The binder, an antibody Fv, covered a patch of cystatin-B from Clupeocephala made up of one side of a helix, the neighbouring strands and a projecting loop. Changes in binding were judged from predicted structures, so both the structures and the outcomes were computed rather than measured.

Target sequence: MLCGGTSQAKEADQEIQQLCDSMKPHAEQKAGKTYDVFTARSYKTQVVAGTNYFIKVHVGGDDHVHLRVHKQLPCNGGETSLSAMQQSKTHHDPIEFF

Starting binder: VH: QVQLVQSGAEVKKPGSSVKVSCKASGGIFGDLELSWVRQAPGQGLEWMGSIIPALGTANYAQKFQGRVTITADESTSTAYMELSSLRSEDTAVYYCAREGLLNTYHWGQGTLVTVSS VL: DIQMTQSPSSVSASVGDRVTITCRASQGIGNILNWYQQKPGKAPKLLIYAGSTLQSGVPSRFSGSGSGTDFTLTISSLQPEDFATYYCQQPKNGWTFGQGTKVEIK

Predicted complex (target, then binder):
């Protein structure tokens, strides 16, 4: 499990953006507002009985949110869910596990 | 855009081995399951095994246990399937398929392996 | 190992017909069952996952039902592009495919 070295955030790609698009309605519900901009910037992963994705998403101006999205193992159905969210982040705020 | 590109077709003799590669471009490689499935001419789909590259642990169908080895190299985003002790019945198209984040699978184009004397 | 028994092995049908394909698992798999469509020379395409959830971009004439051990794929009004082979697949414990159902023009 441990590989050594320091984990770094990865740049978001089209697959991460698609995941974010599917989570957007849930993020809007949690935030109590709509987002005209919802662009994934970067992410980190955490392997736990499945995988947690911690994603920095640009939502306009310098405003960002950090999403925690859990993806189940295939044997458990493989579903994704938005399990937590942090608002009022900047592009400089590092992705931390939460 | 996730793409899985497989190595080219191969012609092999009985008793030899074949190693097929599957390179992922775009998307996540290490955290998601990648499976190998084959299809003999005119036949159905047959799962051979899978790997989660970050964990390094492969799981094999009982039929292929002992003859198939599935590996992955995260640095090149490439998975491999090696089938040994080839027989004519192993003539098939071999596909890789990687689990997608949104309950889908991304499939390679397939690699024809022909086993003949 | 979970065996998947698919029936019928082939269906001869006309455009506009309703087609029903069944799949039975040798033990309970909840709703963890997928349906694939495959055309000659192409990789399989996922149509339905979780027994009944339609994959994005798949026409609504496709539907899935069932849970536990008995599952059904229905094409409500067959179109010319639907002539293909269909497979059920369980991903709960390894993968197992049904033997396939070929849907042909009558």
């Amino acid at each position: 499990m441990l590989c050594g070295g320091t984990s770094q955030a990865k740049e978001a790609d089209q697959e991460i953006q698609q995941l974010c698009d599917s989570m957007k309605p849930h993020a809007e519900q949690k935030a109590g507002k709509t987002y005209d901009v919802f662009t994934a910037r970067s992410y980190k992963t955490q392997v736990v009985a499945g995988t947690n994705y911690f994603i920095k998403v640009h939502v306009g101006g310098d405003d960002h949110v950090h999403l925690r999205v859990h993806k189940q193992l295939p044997c458990n159905g493989g579903e994704t869910s938005l399990s937590a969210m942090q608002q009022s982040k900047t592009h400089h705020d590092p992705i931390e596990f939460f | 855009q996730v793409q899985l590109v497989q190595s080219g077709a191969e012609v092999k003799k009985p008793g030899s081995s074949v190693k097929v590669s599957c390179k992922a471009s775009g998307g996540i490689f290490g955290d998601l399951e990648l499976s190998w499935v084959r299809q003999a001419p005119g036949q159905g789909l047959e799962w051979m095994g899978s790997i989660i590259p970050a964990l390094g642990t492969a799981n094999y169908a009982q039929k292929f246990q002992g003859r198939v080895t599935i590996t992955a190299d995260e640095s090149t985003s490439t998975a491999y399937m090696e089938l040994s002790s080839l027989r004519s019945e192993d003539t098939a198209v071999y596909y890789c398929a990687r689990e997608g984040l949104l309950n889908t699978y991304h499939w390679g184009q397939g690699t024809l392996v022909t086993v003949s004397s | 190992d979970i065996q998947m028994t698919q029936s019928p092995s082939s269906v001869s049908a006309s455009v506009g017909d309703r087609v029903t394909i069944t799949c039975r698992a040798s033990q309970g798999i909840g709703n963890i069952l997928n349906w694939y469509q495959q055309k000659p020379g192409k990789a399989p395409k996922l149509l339905i996952y979780a027994g009944s959830t339609l994959q994005s971009g798949v026409p609504s004439r496709f539907s899935g039902s069932g849970s536990g051990t008995d599952f059904t794929l229905t094409i409500s009004s067959l179109q010319p592009e639907d002539f293909a082979t269909y497979y059920c697949q369980q991903p709960k414990n390894g993968w197992t495919f049904g033997q396939g159902t070929k849907v042909e023009i009558k």

The prefixes H: and L: mark the binder's heavy and light chains, and unprefixed residues belong to the target. Numbering runs sequentially along each chain and follows no antibody scheme. The helix contributed Glu15, Ile16 and Leu19, the strands Tyr43, Tyr53 and Lys71, and the loop Pro74 to Gly78. Each design was compared with the reference, the best design up to that point.

## Design 1

The swaps were H:L55M in CDR-H2, where leucine rested against Val47, and H:H106V in CDR-H3, where histidine grazed Glu15. Predicted affinity came out flat, and the reference stayed. Neither new residue held a lasting contact, which suggested that both original contacts were dispensable.

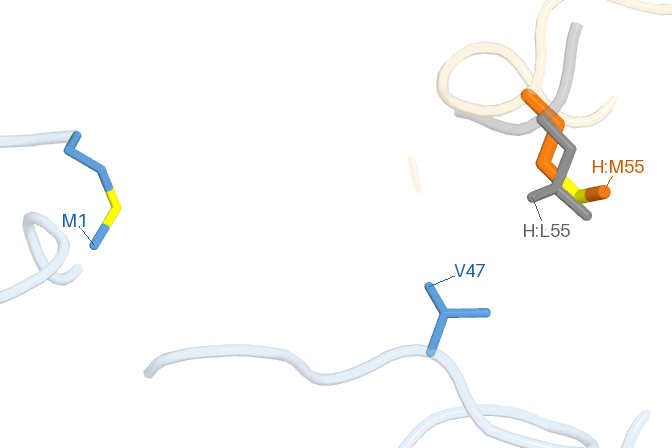
H:L55M near Met1 and Val47, with the old side chain gray, the new one orange and the target's residues blue. These views use one predicted model apiece and draw its polar contacts as dashes; the text counts only contacts that most of the models share.

## Design 2

H:I28Y replaced a CDR-H1 isoleucine lying against Ile16, Tyr43 and Tyr53, while H:G100W replaced a CDR-H3 glycine whose backbone hydrogen-bonded to Lys71. With both introduced, predicted affinity fell steeply, and they were dropped. The complex could not be modelled reliably, so crowding by either aromatic side chain remained only a possibility.

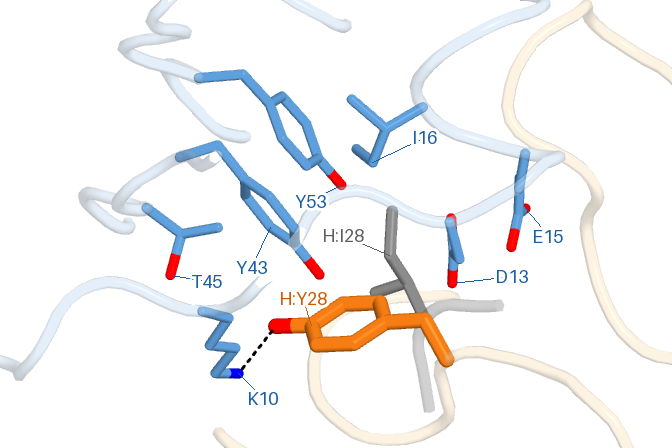
H:I28Y with Glu15, Ile16, Tyr43 and Tyr53.

## Design 3

Two CDR-H1 swaps came together: H:G26D, where glycine brushed Asp13, and H:L32M, where leucine leaned on Lys71. The resulting complex was predicted to be less stable, and the reference stood. The binder's placement was again uncertain. An aspartate near Asp13 might have been repelled, but no contacts were available to support that idea.

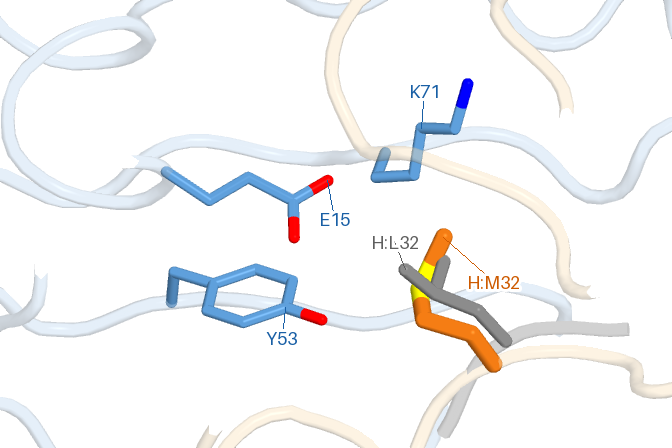
H:L32M with Glu15, Tyr53 and Lys71.

## Design 4

H:I28T shrank the residue touching Ile16, Tyr43 and Tyr53, and L:G51A changed a CDR-L2 position with no regular target contact. The affinity prediction was level, so neither was kept. Threonine retained only Tyr43, and alanine stayed clear of the target. A smaller, similarly branched side chain at H:28 thus seemed tolerable in this setting.

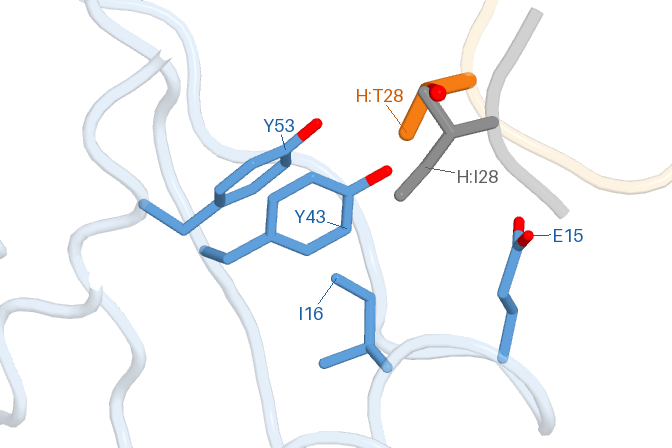
H:I28T with Glu15, Ile16, Tyr43 and Tyr53.

## Design 5

H:L101I altered the CDR-H3 leucine nestled among Glu15, Ile16, Leu19 and Tyr53. It came with L:L33F in CDR-L1, at a position not engaging the target. With these swaps, predicted affinity rose, and this design became the reference.

H:Ile101 gave up Ile16 but kept the other three partners and made backbone hydrogen bonds to Glu15 and Lys71. H:Leu102 reached Ser22, and L:Ile32 moved from Gly77 to Cys75. Isoleucine's branching near the backbone may have settled the loop, or L:Phe33, still without target contact, may have acted indirectly.

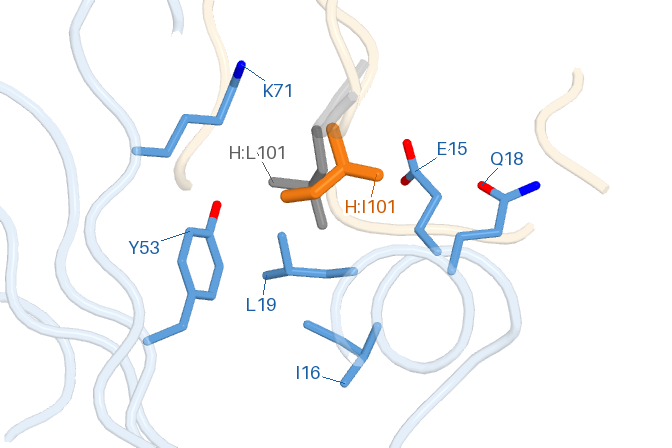
H:L101I with Glu15, Ile16, Leu19, Tyr53 and Lys71.

## Design 6

H:D31P alone replaced a CDR-H1 aspartate that lay against Thr45. A binder carrying it was expected to form a more stable complex, and it became the reference.

Proline sat against Thr51, and H:Gly27 gained backbone hydrogen bonds to Lys10 and Asp13. H:Ile28 traded its backbone bond to Glu15 for packing there and left Tyr53, while H:Leu32 left Lys71. The benefit may have come from a repositioning of CDR-H1 as a whole.

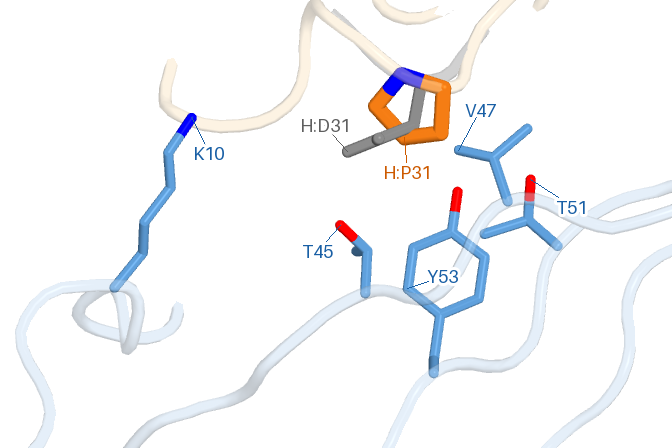
H:D31P with Thr45, Val47, Thr51 and Tyr53.

## Design 7

H:I28R put a positive charge where isoleucine touched Glu15 and Ile16, and H:L55Y enlarged the residue on Val47. Predicted affinity went down, and both were discarded.

Arginine formed salt bridges with Asp13 and Glu15 and hydrogen-bonded to Tyr43, while tyrosine kept Val47 and bonded to the Val48 backbone. However, H:Gln1 lost Gln14, H:Val2 lost Glu15 and H:Gly27 lost Lys10. The new bonds perhaps did not repay that disturbance.

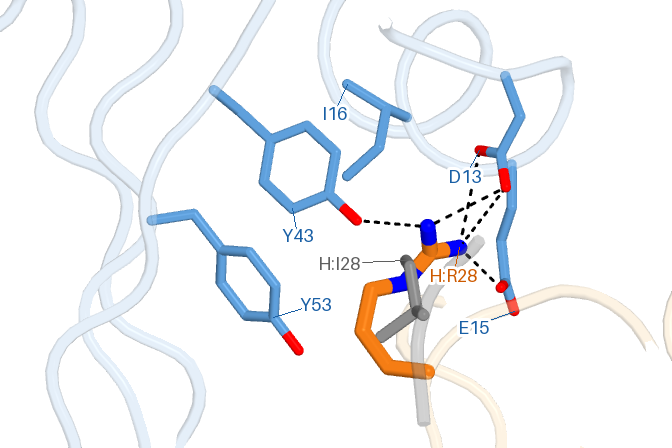
H:I28R with Asp13, Glu15, Ile16, Tyr43 and Tyr53.

## Design 8

H:L55F alone exchanged the leucine on Val47 for an aromatic residue. With it introduced, predicted affinity held steady, and the reference was unchanged. Phenylalanine met the same valine, so extra hydrophobic bulk apparently had little to offer here.

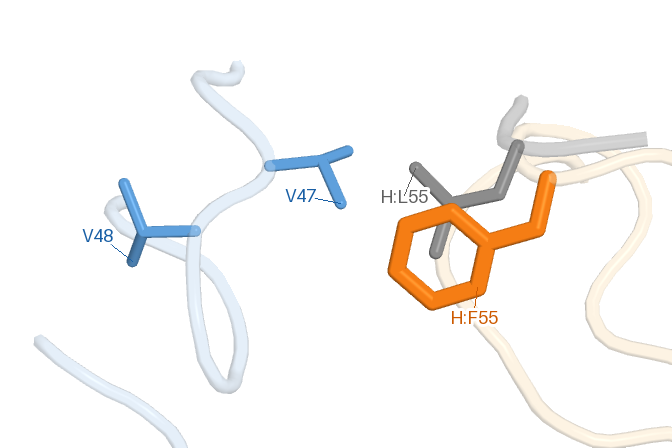
H:L55F with Val47 and Val48.

## Design 9

H:G27S added a side chain where the CDR-H1 backbone bonded to Lys10 and Asp13, and H:L55S replaced the leucine on Val47. Together they gave a complex predicted to be more stable, which became the reference.

H:Ser27 kept both backbone bonds and added hydrogen bonds to Asp13 and Tyr43, whereas H:Ser55 let go of the target. H:Leu102 gained Leu19, and H:Ile101 lost its backbone bond to Glu15. A small hydroxyl joining two polar partners was a plausible explanation, although neither swap was tried alone.

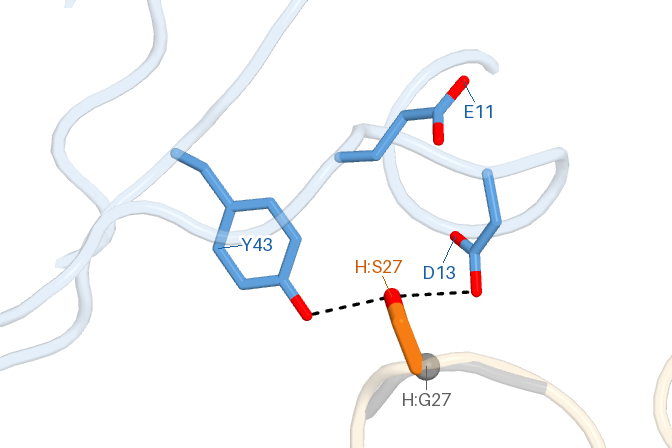
H:G27S with Glu11, Asp13 and Tyr43.

## Design 10

H:G100S alone changed the glycine that skimmed Glu15 and Lys71. Predicted affinity dropped sharply, and glycine stayed. Serine made the same faint contacts and neighbouring residues even gained some, so the contacts did not explain the loss. CDR-H3 may have needed a backbone shape or close approach available only to glycine.

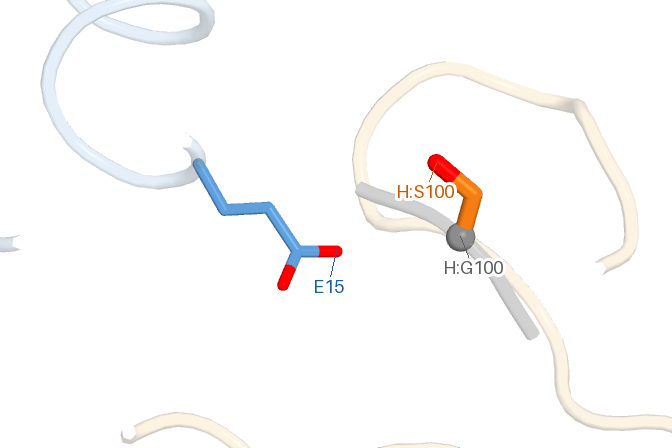
H:G100S with Glu15.

## Design 11

H:P31E replaced the proline resting on Thr51. With glutamate introduced, predicted affinity stayed about the same, and proline was retained. Glutamate touched Thr45 and Thr51 and hydrogen-bonded to Thr45, while H:Leu32 regained Lys71. Since an acidic residue matched proline, the gain from H:D31P was unlikely to reflect simple removal of charge. The longer side chain perhaps suited the threonines better than aspartate had.

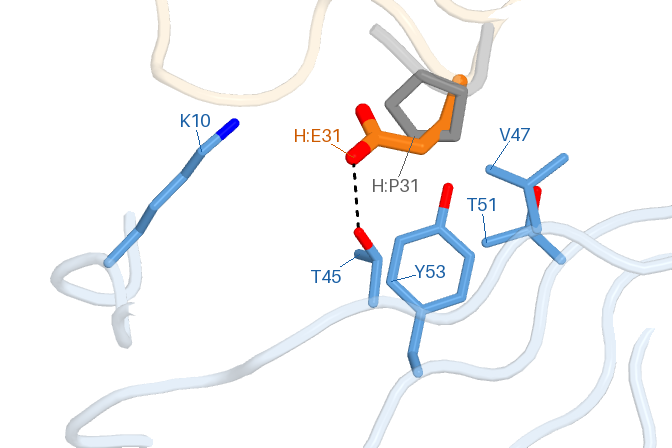
H:P31E with Thr45, Val47, Thr51 and Tyr53.

## Design 12

H:S27T added a methyl group to the serine bonded to Lys10, Asp13 and Tyr43. H:R98Y replaced the CDR-H3 arginine that formed a salt bridge with Glu15. The modelled complex was far less stable, and neither was kept.

Threonine bonded only to Glu15, tyrosine found no lasting partner, and H:Val2 and H:Ile28 both lost Glu15. Losing the serine's network, the charge pair or both could have been responsible.

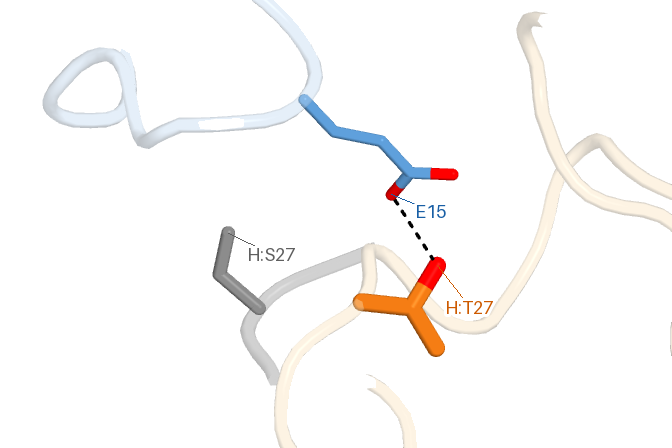
H:S27T with Glu15, the old binder laid onto the new pose.

## Design 13

H:I28R returned, replacing an isoleucine that now touched Glu15, Ile16, Tyr43 and Tyr53. Its partner was L:P91L in CDR-L3, where proline grazed Pro74 and Cys75. The affinity prediction was lower, and the reference remained.

Leucine grazed the same two residues. H:Arg28 again paired with Asp13 and Glu15, but H:Arg98 lost its salt bridge, H:Val2 lost Glu15 and H:Ser27 lost its backbone bond to Asp13. As in Design 7, arginine seemed to compete for partners already in use.

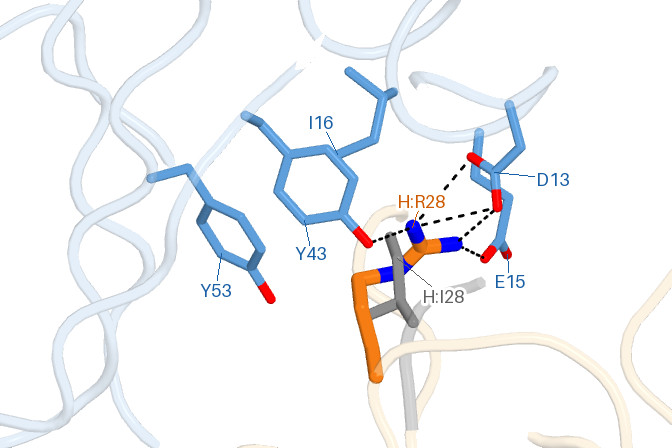
H:I28R with Asp13, Glu15, Ile16, Tyr43 and Tyr53.

## Design 14

H:I28T shortened that same isoleucine, and L:I32G removed the CDR-L1 side chain lying on Cys75 and Asn76. With both introduced, predicted affinity fell a long way, and they were set aside.

Threonine made just a hydrogen bond to Tyr43, glycine lost hold of the target loop, and H:Val2 left Glu15. Because Design 4 had tolerated threonine, suspicion fell on L:I32G, though the reference had changed in between.

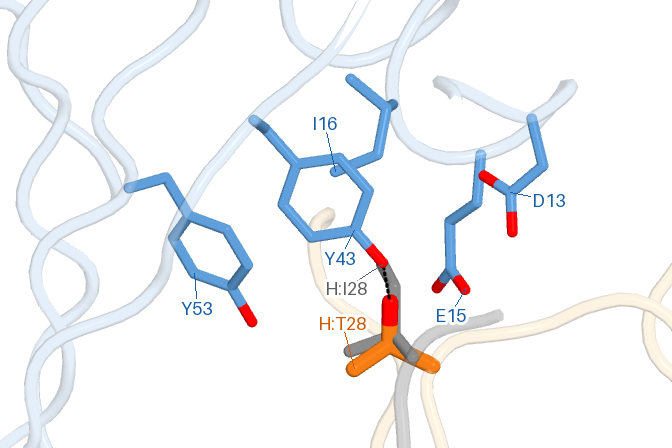
H:I28T with Asp13, Glu15, Ile16, Tyr43 and Tyr53.

## Design 15

H:S27G removed the hydroxyl bonded to Asp13 and Tyr43, while L:K92D reversed the charge of a CDR-L3 lysine just touching Cys75. The complex was predicted to be much less stable, so the reference held.

Glycine still bonded to Lys10, Asp13 and Tyr43 through backbone, and aspartate still brushed Cys75, but L:Ile32 lost Cys75 and Asn76. The cost may have come from the missing hydroxyl, the loosened light chain or both.

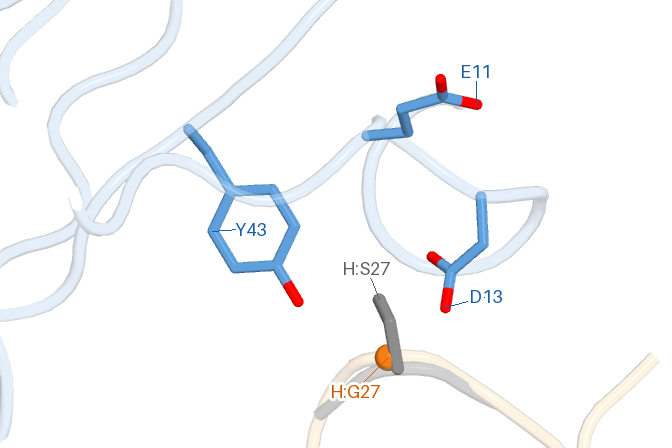
H:S27G with Glu11, Asp13 and Tyr43.

## Design 16

H:P31M replaced the proline on Thr51, and L:I32Y replaced the isoleucine on Cys75 and Asn76. Predicted affinity was far lower, and both were dropped. Methionine kept Thr51, but tyrosine lay on Gly77 instead. With H:31 having already accepted a long side chain, the shifted light-chain contact was the likelier, though unproven, cause.

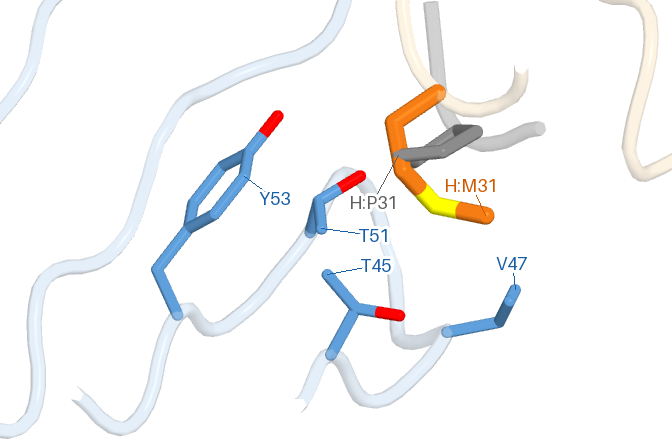
H:P31M with Thr45, Val47, Thr51 and Tyr53.

## Design 17

H:G100Y replaced the glycine close to Glu15 and Lys71, and L:P91L the proline close to Pro74 and Cys75. With these introduced, predicted affinity fell heavily, leaving the reference in place.

Tyrosine lay against Glu15 and Gln18 and hydrogen-bonded to Gln18. Leucine only skimmed Pro74, and L:Ile32 lost Asn76. The result fitted a need for glycine at H:100, although L:P91L could have contributed.

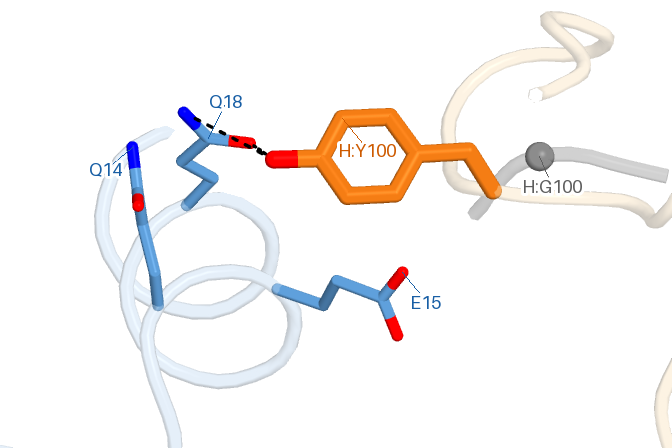
H:G100Y with Gln14, Glu15 and Gln18.

## What the target wanted

The best overall was Design 9, carrying H:G27S, H:D31P, H:L55S, H:L101I and L:L33F. It was predicted to bind far better than the starting binder, with a confidently modelled interface.

Final binder: VH: QVQLVQSGAEVKKPGSSVKVSCKASGSIFGPLELSWVRQAPGQGLEWMGSIIPASGTANYAQKFQGRVTITADESTSTAYMELSSLRSEDTAVYYCAREGILNTYHWGQGTLVTVSS VL: DIQMTQSPSSVSASVGDRVTITCRASQGIGNIFNWYQQKPGKAPKLLIYAGSTLQSGVPSRFSGSGSGTDFTLTISSLQPEDFATYYCQQPKNGWTFGQGTKVEIK

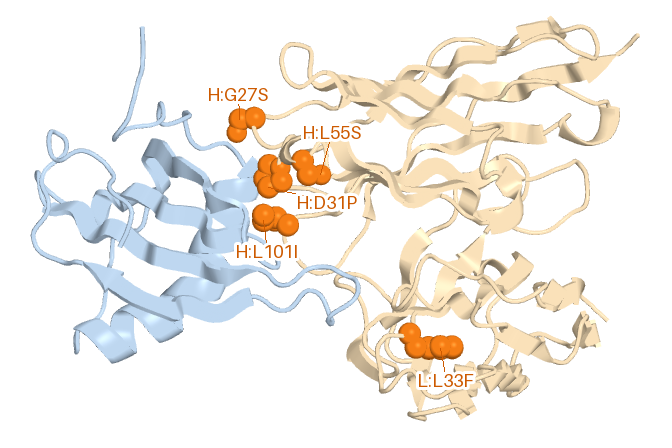
The final complex, with the target pale blue, the binder pale orange and the side chains that differ from the start as orange spheres.

The predictions favored aliphatic side chains on the helix and adjoining tyrosines: H:Ile28 against Ile16, Tyr43 and Tyr53, H:Ile101 against Leu19 and Tyr53, and H:Leu102 along Gln18, Leu19 and Ser22. Around them, the preferred design placed a small hydroxyl at H:27 for Asp13 and Tyr43, and complementary charges at H:Arg98 for Glu15 and H:Glu99 for Lys71. The target loop was held by H:Glu33 and H:Glu99 at Pro74, and by the medium-sized hydrophobic L:Ile32 at Cys75 and Asn76. Proline or glutamate suited H:31, and H:55 did not appear to need its Val47 contact.

The clearest predicted warning was against replacing H:Gly100, where even serine alone was very costly. Evidence from paired swaps also argued against arginine at H:28, glycine or tyrosine at L:32, and giving up H:Ser27 or H:Arg98. Added bonds were not favored when they came at the expense of the existing fit around Asp13 and Glu15.